# Sequence Changes in an Antibody Fv against a Ubiquitin-like Domain

An aspartate with a glutamate beside it, in a loop next to a largely hydrophobic strand surface, was the most distinctive feature of this site. The target was a ubiquitin-like domain-containing protein from Bilateria, and the sequence shown may be only one domain of it. The binder was an antibody Fv, numbered sequentially along each chain.

Target sequence: QINLKLILVSGKTKEFLFYPSDCVGVITQHVYENWPSGWSDEVLPPRNILRLIYQGRFLHGNVTLGALHLHPGSTTVMHLVMREQLPEPNYQGLV

Starting design, heavy chain and light chain: VH: QVQLVQSGAEVKKPGSSVKVSCKASGYTFTKYNIHWVRQAPGQGLEWIGYISPRNGKTEYNQKFKDKATITADESTNTAYMELSSLRSEDTAVYYCARSYNGYDYWGQGTLVTVSS VL: DIQMTQSPSTLSASVGDRVTITCSASSSVLILHWYQQKPGKAPKLLIYTIFLLASGVPARFSGSGSGTEFTLTISSLQPDDFATYYCHQVRDNLSTFGQGTKVEVK

Co-folded model of the target and the binder:
């Protein structure tokens, strides 16, 4: 399993374990549905608009962790932000 | 549409207190934290603390922990900051700001002048 | 306590110049925002989460960095961009601002 450390805009963090086969869309939906108790003071929007950012780029919902070549046993940091719309897939800021 | 409107300028004597208001409109008040930031004349920005209006939780910069008291009134969509034991070095513009993706909306600022 | 130091303190530039402002942290920072402030006005959010443009901010503004070093870049300075710029780190809702960088007419 791959350890993701997710960072909110408030600077709060939480670690989650996912499989290499998990795509970003599954990951953000899981976090939305299982909002950590330590984040009870954070805004949870009325619908899932969570997005992941890795190495300065938004990740498209269909991208798997395996496609990013992440290593089990190490911690990967990603920003978790709330944003209504992602850029189109061929936009330079989207992986 | 989102707007934070602060109370007017205040002139105070040393040792007194002041309460600055910040009325929010155009969004659900309890959904976002309100932060307070001050700026002394010719100086930079200095964070004071925040309140979460949904549960009343506050956190303060250690420097201001015995100086500032932050509250909120959900019925009027208004946050308050009270400064006690005022000194001349407390002379500053005091801002409130909403926190979402950064501090995305700010009040117009309230000048508090402390002089004898 | 995290200290945020901006460099330079003052920068003289002309319209059309590429302007780079640096923010250095005393320890590693994960969340950093940038604000623009003009005299007599409240600060305005430019960039959040190191590199994301706030709503309505022109594309000539960009942010980058990680760890302890961060930059704000204006690719082609416009007359509207003469202002003071602040970086802002956030950890568990607790905040520290840099001391500011004034960008003024050369």
């Amino acid at each position: 399993q791959i350890n993701l450390k997710l960072i909110l805009v408030s600077g709060k963090t939480k670690e989650f374990l996912f499989y290499p086969s998990d795509c970003v869309g599954v990951i953000t939906q899981h976090v939305y549905e299982n909002w950590p108790s330590g984040w009870s003071d954070e805004v949870l929007p009325p619908r899932n608009i969570l997005r992941l950012i890795y190495q300065g780029r938004f990740l498209h919902g269909n991208v798997t962790l395996g496609a990013l070549h992440l290593h089990p046993g190490s911690t990967t940091v990603m920003h978790l932000v709330m944003r209504e719309q992602l850029p189109e897939p061929n936009y330079q800021g989207l992986v | 549409q989102v707007q934070l409107v602060q109370s007017g300028a205040e002139v105070k004597k040393p040792g007194s207190s002041v309460k600055v208001s910040c009325k929010a409109s155009g969004y659900t008040f309890t959904k976002y934290n309100i932060h307070w930031v001050r700026q002394a004349p010719g100086q930079g920005l200095e964070w004071i603390g925040y309140i979460s209006p949904r549960n009343g939780k506050t956190e303060y910069n250690q420097k201001f922990k015995d100086k500032a008291t932050i509250t909120a009134d959900e019925s009027t969509n208004t946050a308050y900051m009270e400064l006690s034991s005022l000194r001349s070095e407390d002379t500053a513009v005091y801002y409130c700001a909403r926190s979402y993706n950064g501090y995305d909306y700010w009040g117009q600022g309230t000048l508090v002048t402390v002089s004898s | 306590d995290i200290q945020m130091t901006q460099s330079p303190s003052t920068l003289s530039a002309s319209v059309g110049d590429r302007v780079t402002i640096t923010c250095s942290a005393s320890s590693s920072v994960l969340i950093l925002h940038w604000y623009q402030q003009k005299p007599g006005k409240a600060p305005k959010l430019l960039i959040y989460t190191i590199f994301l443009l706030a709503s309505g901010v022109p594309a000539r503004f960009s942010g980058s960095g990680s760890g302890t070093e961060f930059t704000l870049t204006i690719s082609s300075l416009q007359p509207d961009d003469f202002a003071t710029y602040y970086c802002h780190q956030v950890r568990d809702n607790l905040s520290t601002f840099g001391q500011g960088t004034k960008v003024e007419v050369k």

The acidic pair is D41 and E42. In the starting design, heavy-chain R54, N55 and K57 lay against D41, while Y32 and Y100 met target V43 and M82. The light chain covered I7, I53, F58 and V81, and its D92 and N93 paired backbone to backbone with target S10. All structures and rankings here were computed, taken from a model's own scoring of the interface; nothing was measured.

## 1. Light-chain T49M and D92T

The first mutant carried two light-chain changes, T to M at position 49 and D to T at position 92. It ranked far lower than the parent sequence, which was kept. T49 had rested against target H79, and D92 had paired through its backbone with S10. Neither replacement was placed with confidence, so the contacts cannot say which change did the harm.

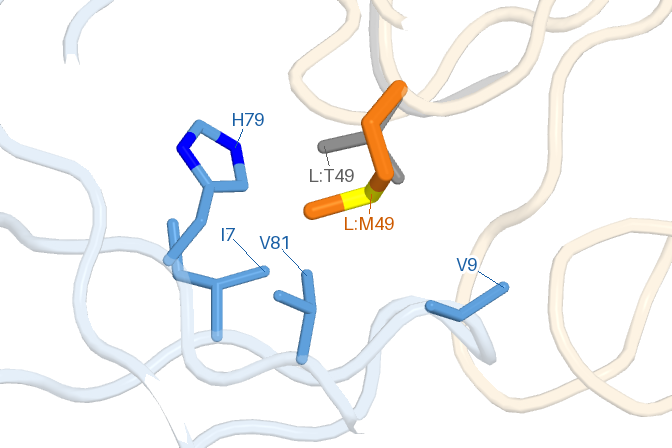
Light-chain T to M at position 49, with the old side chain in gray, the new one in orange and target residues I7, V9, H79 and V81 in blue. Here and below, any dashes link polar atoms that lie close in one sampled model; the text follows the consensus of the predictions, so the two can differ.

## 2. Heavy-chain K57Y and light-chain I31V

Here heavy-chain K57 became Y and light-chain I31 became V. The mutant ranked level with the parent sequence, which stayed in place. K57 had formed a salt bridge with target D41 but also sat near K12, a like charge; Y57 made only slight contact with D41. V31 gave up I7 and L8, kept V9 and reached G11. Losing both the attraction and the repulsion at position 57 may have roughly cancelled out.

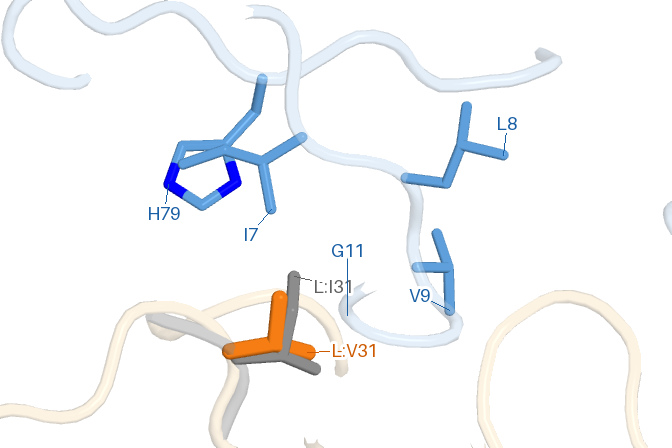
Light-chain I to V at position 31, near target residues I7, L8, V9, G11 and H79.

## 3. Light-chain L30F and L52G

This mutant combined L to F at position 30 with G in place of L at position 52, both in the light chain. It ranked far lower, and the parent sequence was retained. L52 had filled a hydrophobic patch of target I53, F58 and V81, and glycine has no side chain with which to do so. That probably contributed, but neither new residue had a trustworthy position, and F30 may share the blame.

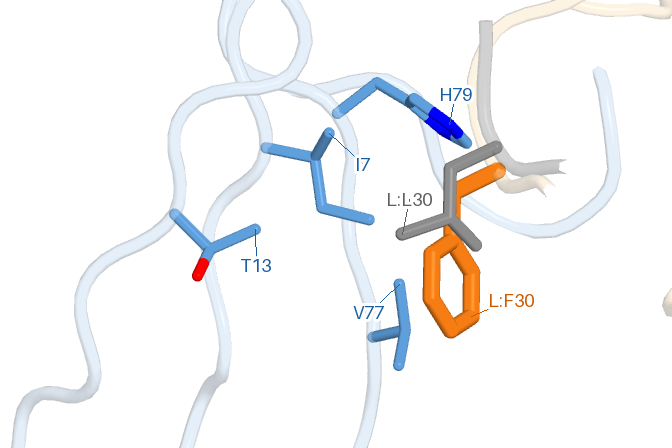
Light-chain L to F at position 30, near target residues I7, T13, V77 and H79.

## 4. Heavy-chain N101Q and light-chain L30H

Heavy-chain N101 was changed to Q and light-chain L30 to H. The mutant ranked higher and became the new parent sequence, carrying both changes forward. Q101 kept the side-chain hydrogen bond to the backbone of target M82 and also touched V9 and M82, perhaps because its side chain is longer. H30 repeated the contacts of L30, against I7 and, through its own backbone, with H79. The contacts therefore point to Q101, without isolating it.

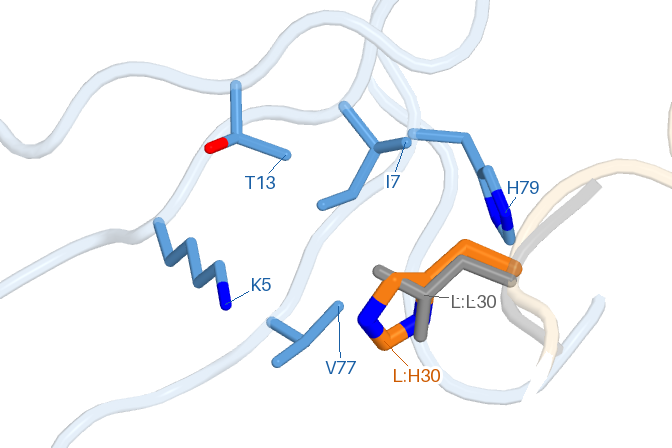
Light-chain L to H at position 30, near target residues K5, I7, T13, V77 and H79.

## 5. Light-chain L52N and D92F

The next light-chain pair was L to N at position 52 and D to F at position 92. Its rank fell far below that of the parent sequence, which was unchanged. A polar amide is a poor match for the I53, F58 and V81 patch that L52 had covered, a likely part of the problem. The model settled on no reliable placement for N52 or F92, so the two effects could not be separated.

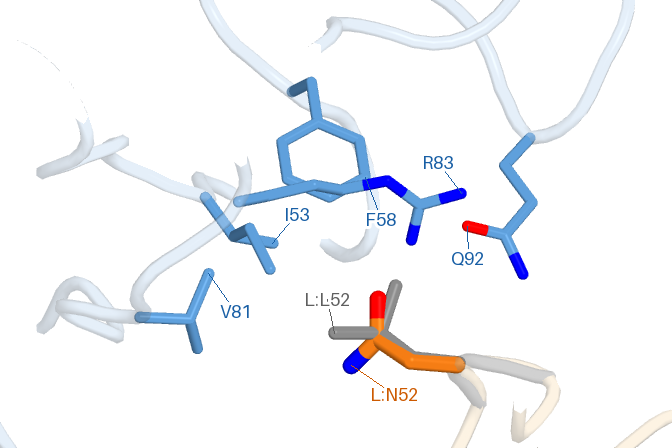
Light-chain L to N at position 52, laid onto the earlier design's pose, near target residues I53, F58, V81, R83 and Q92.

## 6. Heavy-chain Y100F and light-chain Y48F

Two tyrosines became phenylalanines, at heavy-chain position 100 and light-chain position 48. The ranking was essentially unmoved, and the parent sequence stood. F100 kept the contacts of Y100 with target V43 and M82, which suggests that the aromatic ring mattered more there than the hydroxyl. Y48 had made only marginal contact with R83, and F48 made none that lasted. Light-chain I31 also lost L8.

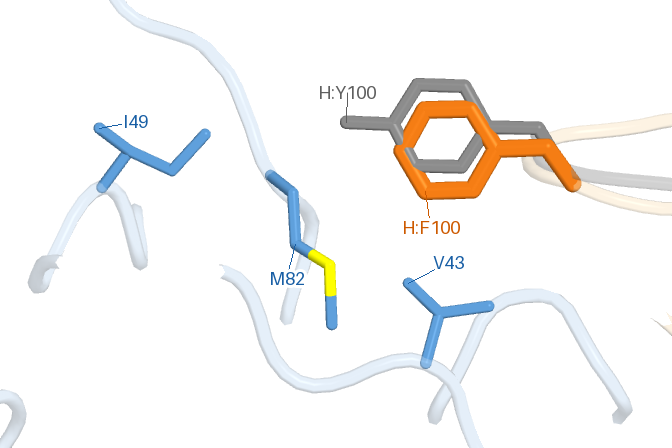
Heavy-chain Y to F at position 100, near target residues V43, I49 and M82.

## 7. Heavy-chain Q101W and light-chain F51S

Q to W at heavy-chain position 101 was joined by F to S at light-chain position 51. This mutant ranked far lower, leaving the parent sequence as it was. Q101 had touched V9 and M82 and bonded to the backbone of M82; F51 had lain against G56. W is much bulkier than Q, and S is small and polar where F was large and hydrophobic. Either could have been harmful, but neither was confidently placed.

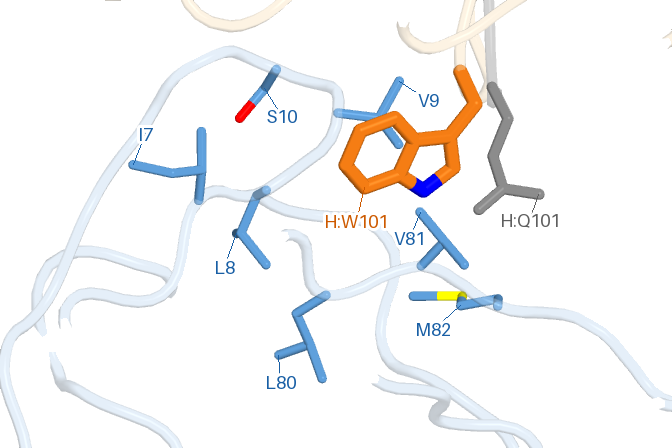
Heavy-chain Q to W at position 101, laid onto the earlier design's pose, near target residues I7, L8, V9, S10, L80, V81 and M82.

## 8. Heavy-chain R54G and N55V

Neighboring heavy-chain residues were changed, R to G at position 54 and N to V at position 55. The mutant and the parent sequence ranked about equally, and the parent was kept. The hydrogen bonds from R54 to the backbone of target S40 and from N55 to D41 disappeared, as did K31's contact with V43 and light-chain N93's bond to E42. The contacts do not explain why so many losses cost so little.

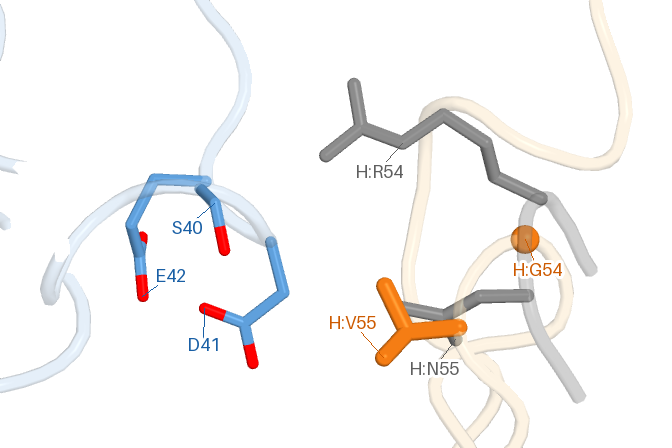
Heavy-chain R to G at position 54 and N to V at position 55, near target residues S40, D41 and E42.

## 9. Light-chain L52W and D92P

Light-chain L52 was enlarged to W, and D92 was replaced by P. The result ranked far lower, and the parent sequence remained. W is hydrophobic, like L, but much larger, so size may have been the difficulty at the I53, F58 and V81 patch. Proline at 92 could equally have disturbed the backbone pairing with S10. Neither residue was modelled with confidence.

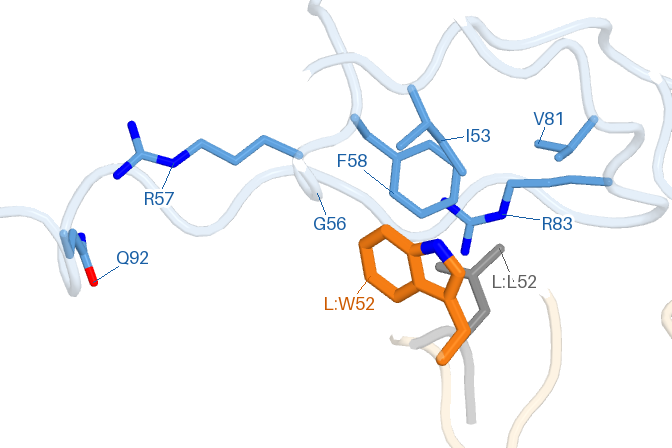
Light-chain L to W at position 52, near target residues I53, G56, R57, F58, V81, R83 and Q92.

## 10. Light-chain H30L and T49L

One change returned light-chain position 30 from H to L; the other replaced T49 with L. The mutant ranked lower, so the parent sequence kept H30 and T49. L30 held the same contacts as H30, and L49 added V9 to H79. Elsewhere, I31 lost L8, and L52 lost I53 and V81. The larger side chain at 49 may have displaced its neighbors, although the return to L30 cannot be excluded as a cause.

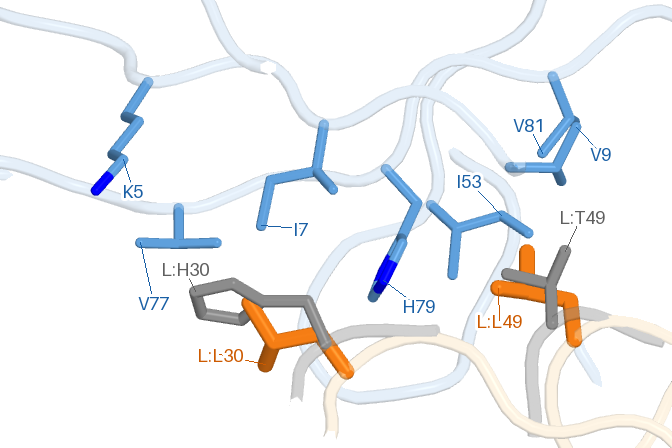
Light-chain H to L at position 30 and T to L at position 49, near target residues K5, I7, V9, I53, V77, H79 and V81.

## 11. Heavy-chain Y100F and G102Y

Y to F at heavy-chain position 100 returned, now with G to Y at position 102. This time the mutant ranked lower, and the parent sequence was not replaced. F100 again held V43 and M82. Y102 touched V9 no more than G102 had, so its added bulk gained nothing there. Light-chain Y48 gained a hydrogen bond to R83, but K31 lost V43 and L52 lost V81. Since F100 had ranked level in mutant 6, G102Y is the likelier cause.

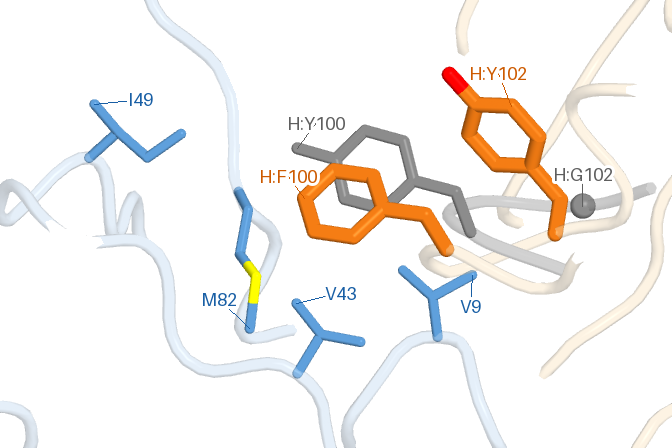
Heavy-chain Y to F at position 100 and G to Y at position 102, near target residues V9, V43, I49 and M82.

## 12. Light-chain F51A and R91P

In the light chain, F51 was cut back to A and R91 became P. The mutant ranked lower, and the parent sequence was retained. A51 was too small to keep F51's contact with G56. The backbone pairing of D92 and N93 with target S10 was also lost, possibly because of the proline next to them. New contacts from heavy-chain Y50 to D41 and light-chain Y48 to V9 did not make up for this.

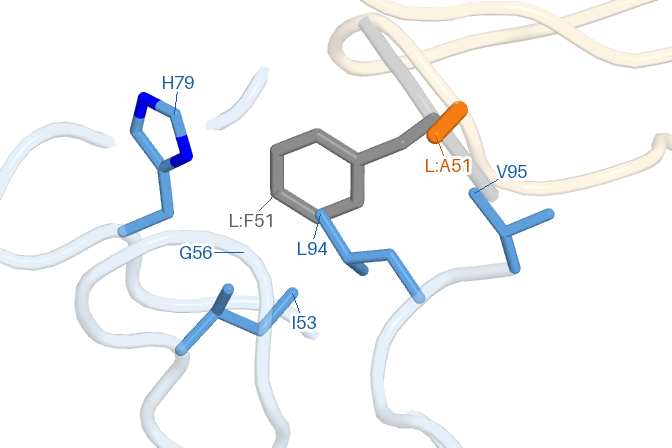
Light-chain F to A at position 51, near target residues I53, G56, H79, L94 and V95.

## 13. Light-chain L52V and S95G

Light-chain L52 was trimmed to V, and S95 became G. The mutant ranked higher and became the parent sequence, with both changes carried forward. V52 kept F58 but gave up I53 and V81, while Y48 and T49 moved into contact with V81. A smaller hydrophobic side chain may have made room for them. Position 95 had no steady target contact before or after, so its share is unknown.

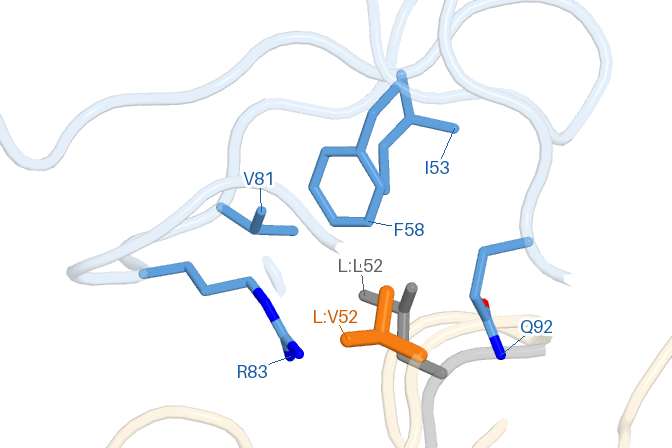
Light-chain L to V at position 52, near target residues I53, F58, V81, R83 and Q92.

## 14. Heavy-chain S52G and Y100R

Heavy-chain S52 became G and Y100 became R. The mutant ranked lower, and the parent sequence held. R100 still lay against M82 but lost V43, as expected when a charged chain replaces an aromatic ring on a hydrophobic surface. S52 had made only slight contact with D41, and G52 made none. Light-chain Y48 also lost V81.

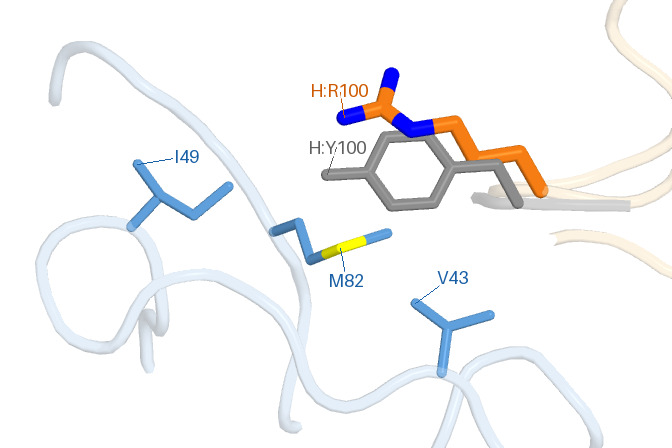
Heavy-chain Y to R at position 100, near target residues V43, I49 and M82.

## 15. Heavy-chain N33K and light-chain I31V

A heavy-chain change, N to K at position 33, was paired with I to V at light-chain position 31. The mutant ranked higher, and both changes entered the parent sequence. N33 had only grazed D41, whereas K33 formed salt bridges with D41 and E42 and a hydrogen bond to the backbone of D41. S52 and R54 gained polar contacts with D41, while K57 lost its salt bridge. Opposite charge probably favored K33; V31 had ranked level in mutant 2, alongside a different partner.

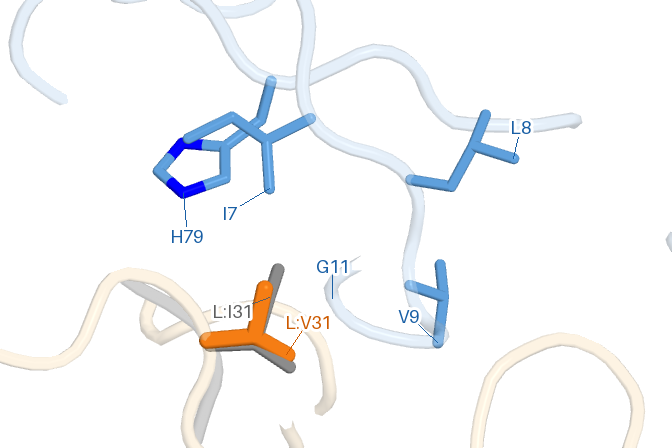
Light-chain I to V at position 31, near target residues I7, L8, V9, G11 and H79.

## 16. Heavy-chain R54W and N55K

At adjoining heavy-chain positions, R54 became W and N55 became K. There was no real shift in rank, and the parent sequence was kept. W54 lost the salt bridge with D41 and the bond to the backbone of S40, K55 found no lasting partner, and K31 lost V43. K33 still engaged the acidic pair, which may have softened the loss.

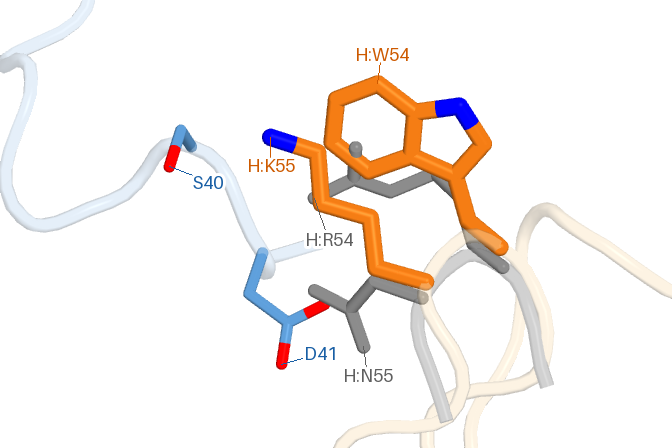
Heavy-chain R to W at position 54 and N to K at position 55, near target residues S40 and D41.

## 17. Heavy-chain Y100F and light-chain N93H

Heavy-chain Y100 was again changed to F, this time with N to H at light-chain position 93. The mutant ranked on a par with the parent sequence, which was not replaced. F100 held V43 and M82 and added P45. H93 kept N93's bonds to S10 and E42 and lay closer against both. Light-chain D92 gained a salt bridge with K12, but K33 lost its own with E42, so gains and losses may have balanced.

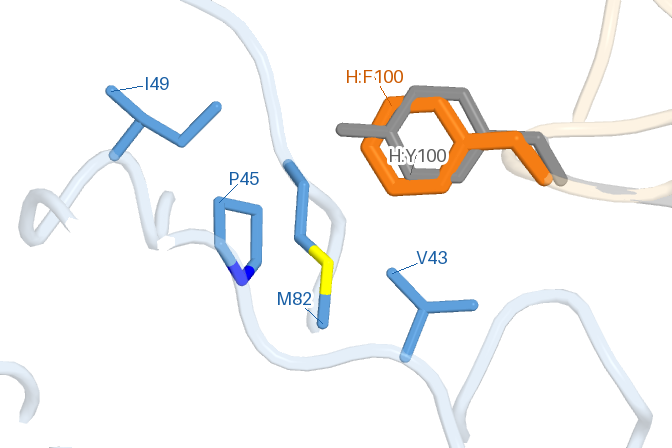
Heavy-chain Y to F at position 100, near target residues V43, P45, I49 and M82.

## 18. Heavy-chain S52A and Y100D

S to A at heavy-chain position 52 accompanied Y to D at position 100. The mutant ranked lower, and the parent sequence stood. D100 lost both V43 and M82, consistent with a small, charged side chain on a hydrophobic surface. A52 lost the hydrogen bond to D41, and R54 lost its salt bridge there, though K57 regained one. Both changes may have counted.

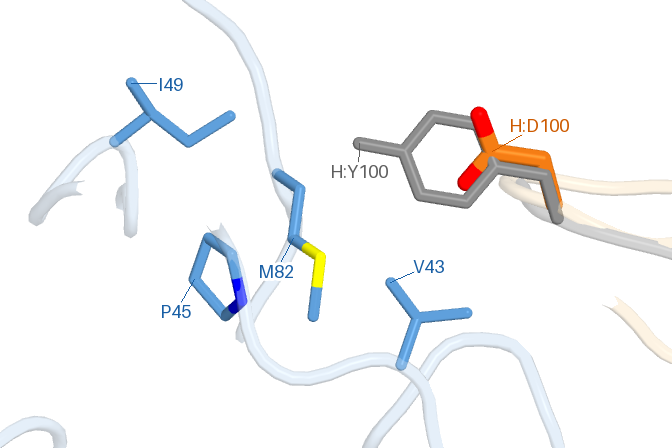
Heavy-chain Y to D at position 100, near target residues V43, P45, I49 and M82.

## The best design and what the target favors

The best design was mutant 15, which ranked far higher than the starting design. It carried heavy-chain N33K and N101Q and light-chain L30H, I31V, L52V and S95G.

Final design, heavy chain and light chain: VH: QVQLVQSGAEVKKPGSSVKVSCKASGYTFTKYKIHWVRQAPGQGLEWIGYISPRNGKTEYNQKFKDKATITADESTNTAYMELSSLRSEDTAVYYCARSYQGYDYWGQGTLVTVSS VL: DIQMTQSPSTLSASVGDRVTITCSASSSVHVLHWYQQKPGKAPKLLIYTIFVLASGVPARFSGSGSGTEFTLTISSLQPDDFATYYCHQVRDNLGTFGQGTKVEVK

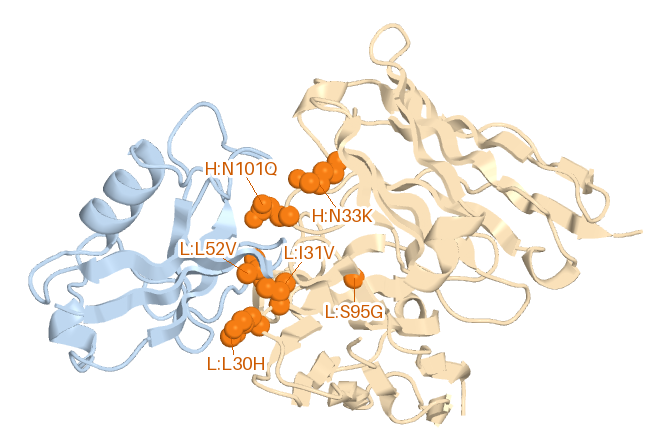
The whole final complex, with the target in pale blue, the binder in pale orange and the side chains that differ from the start as orange spheres.

The predictions favored a binder that met the acidic loop with positive charge and the strands with well-sized hydrophobic groups. At heavy-chain position 33, lysine suited D41 and E42. Position 100 called for an aromatic ring against V43 and M82: F served about as well as Y, while R and D ranked lower, each beside a change at S52. At position 101, Q reached V9 and M82; W ranked far lower, though together with F51S.

In the light chain, position 52 favored a modest hydrophobic residue facing F58. V was in a mutant that ranked higher, while G, N and W all ranked far lower, always with a second change. F51 was best left large and aromatic, and T49 best left small. D92 was best left alone, since T, F and P there all came with steep falls, though never by themselves. Heavy-chain positions 54 and 55 tolerated change, at least when altered together.

The predictions therefore advise against polar or oversized residues at light-chain position 52, charge at heavy-chain position 100, and disruption of the backbone pairing with S10. Because most changes were tested in pairs, these remain leanings rather than rules.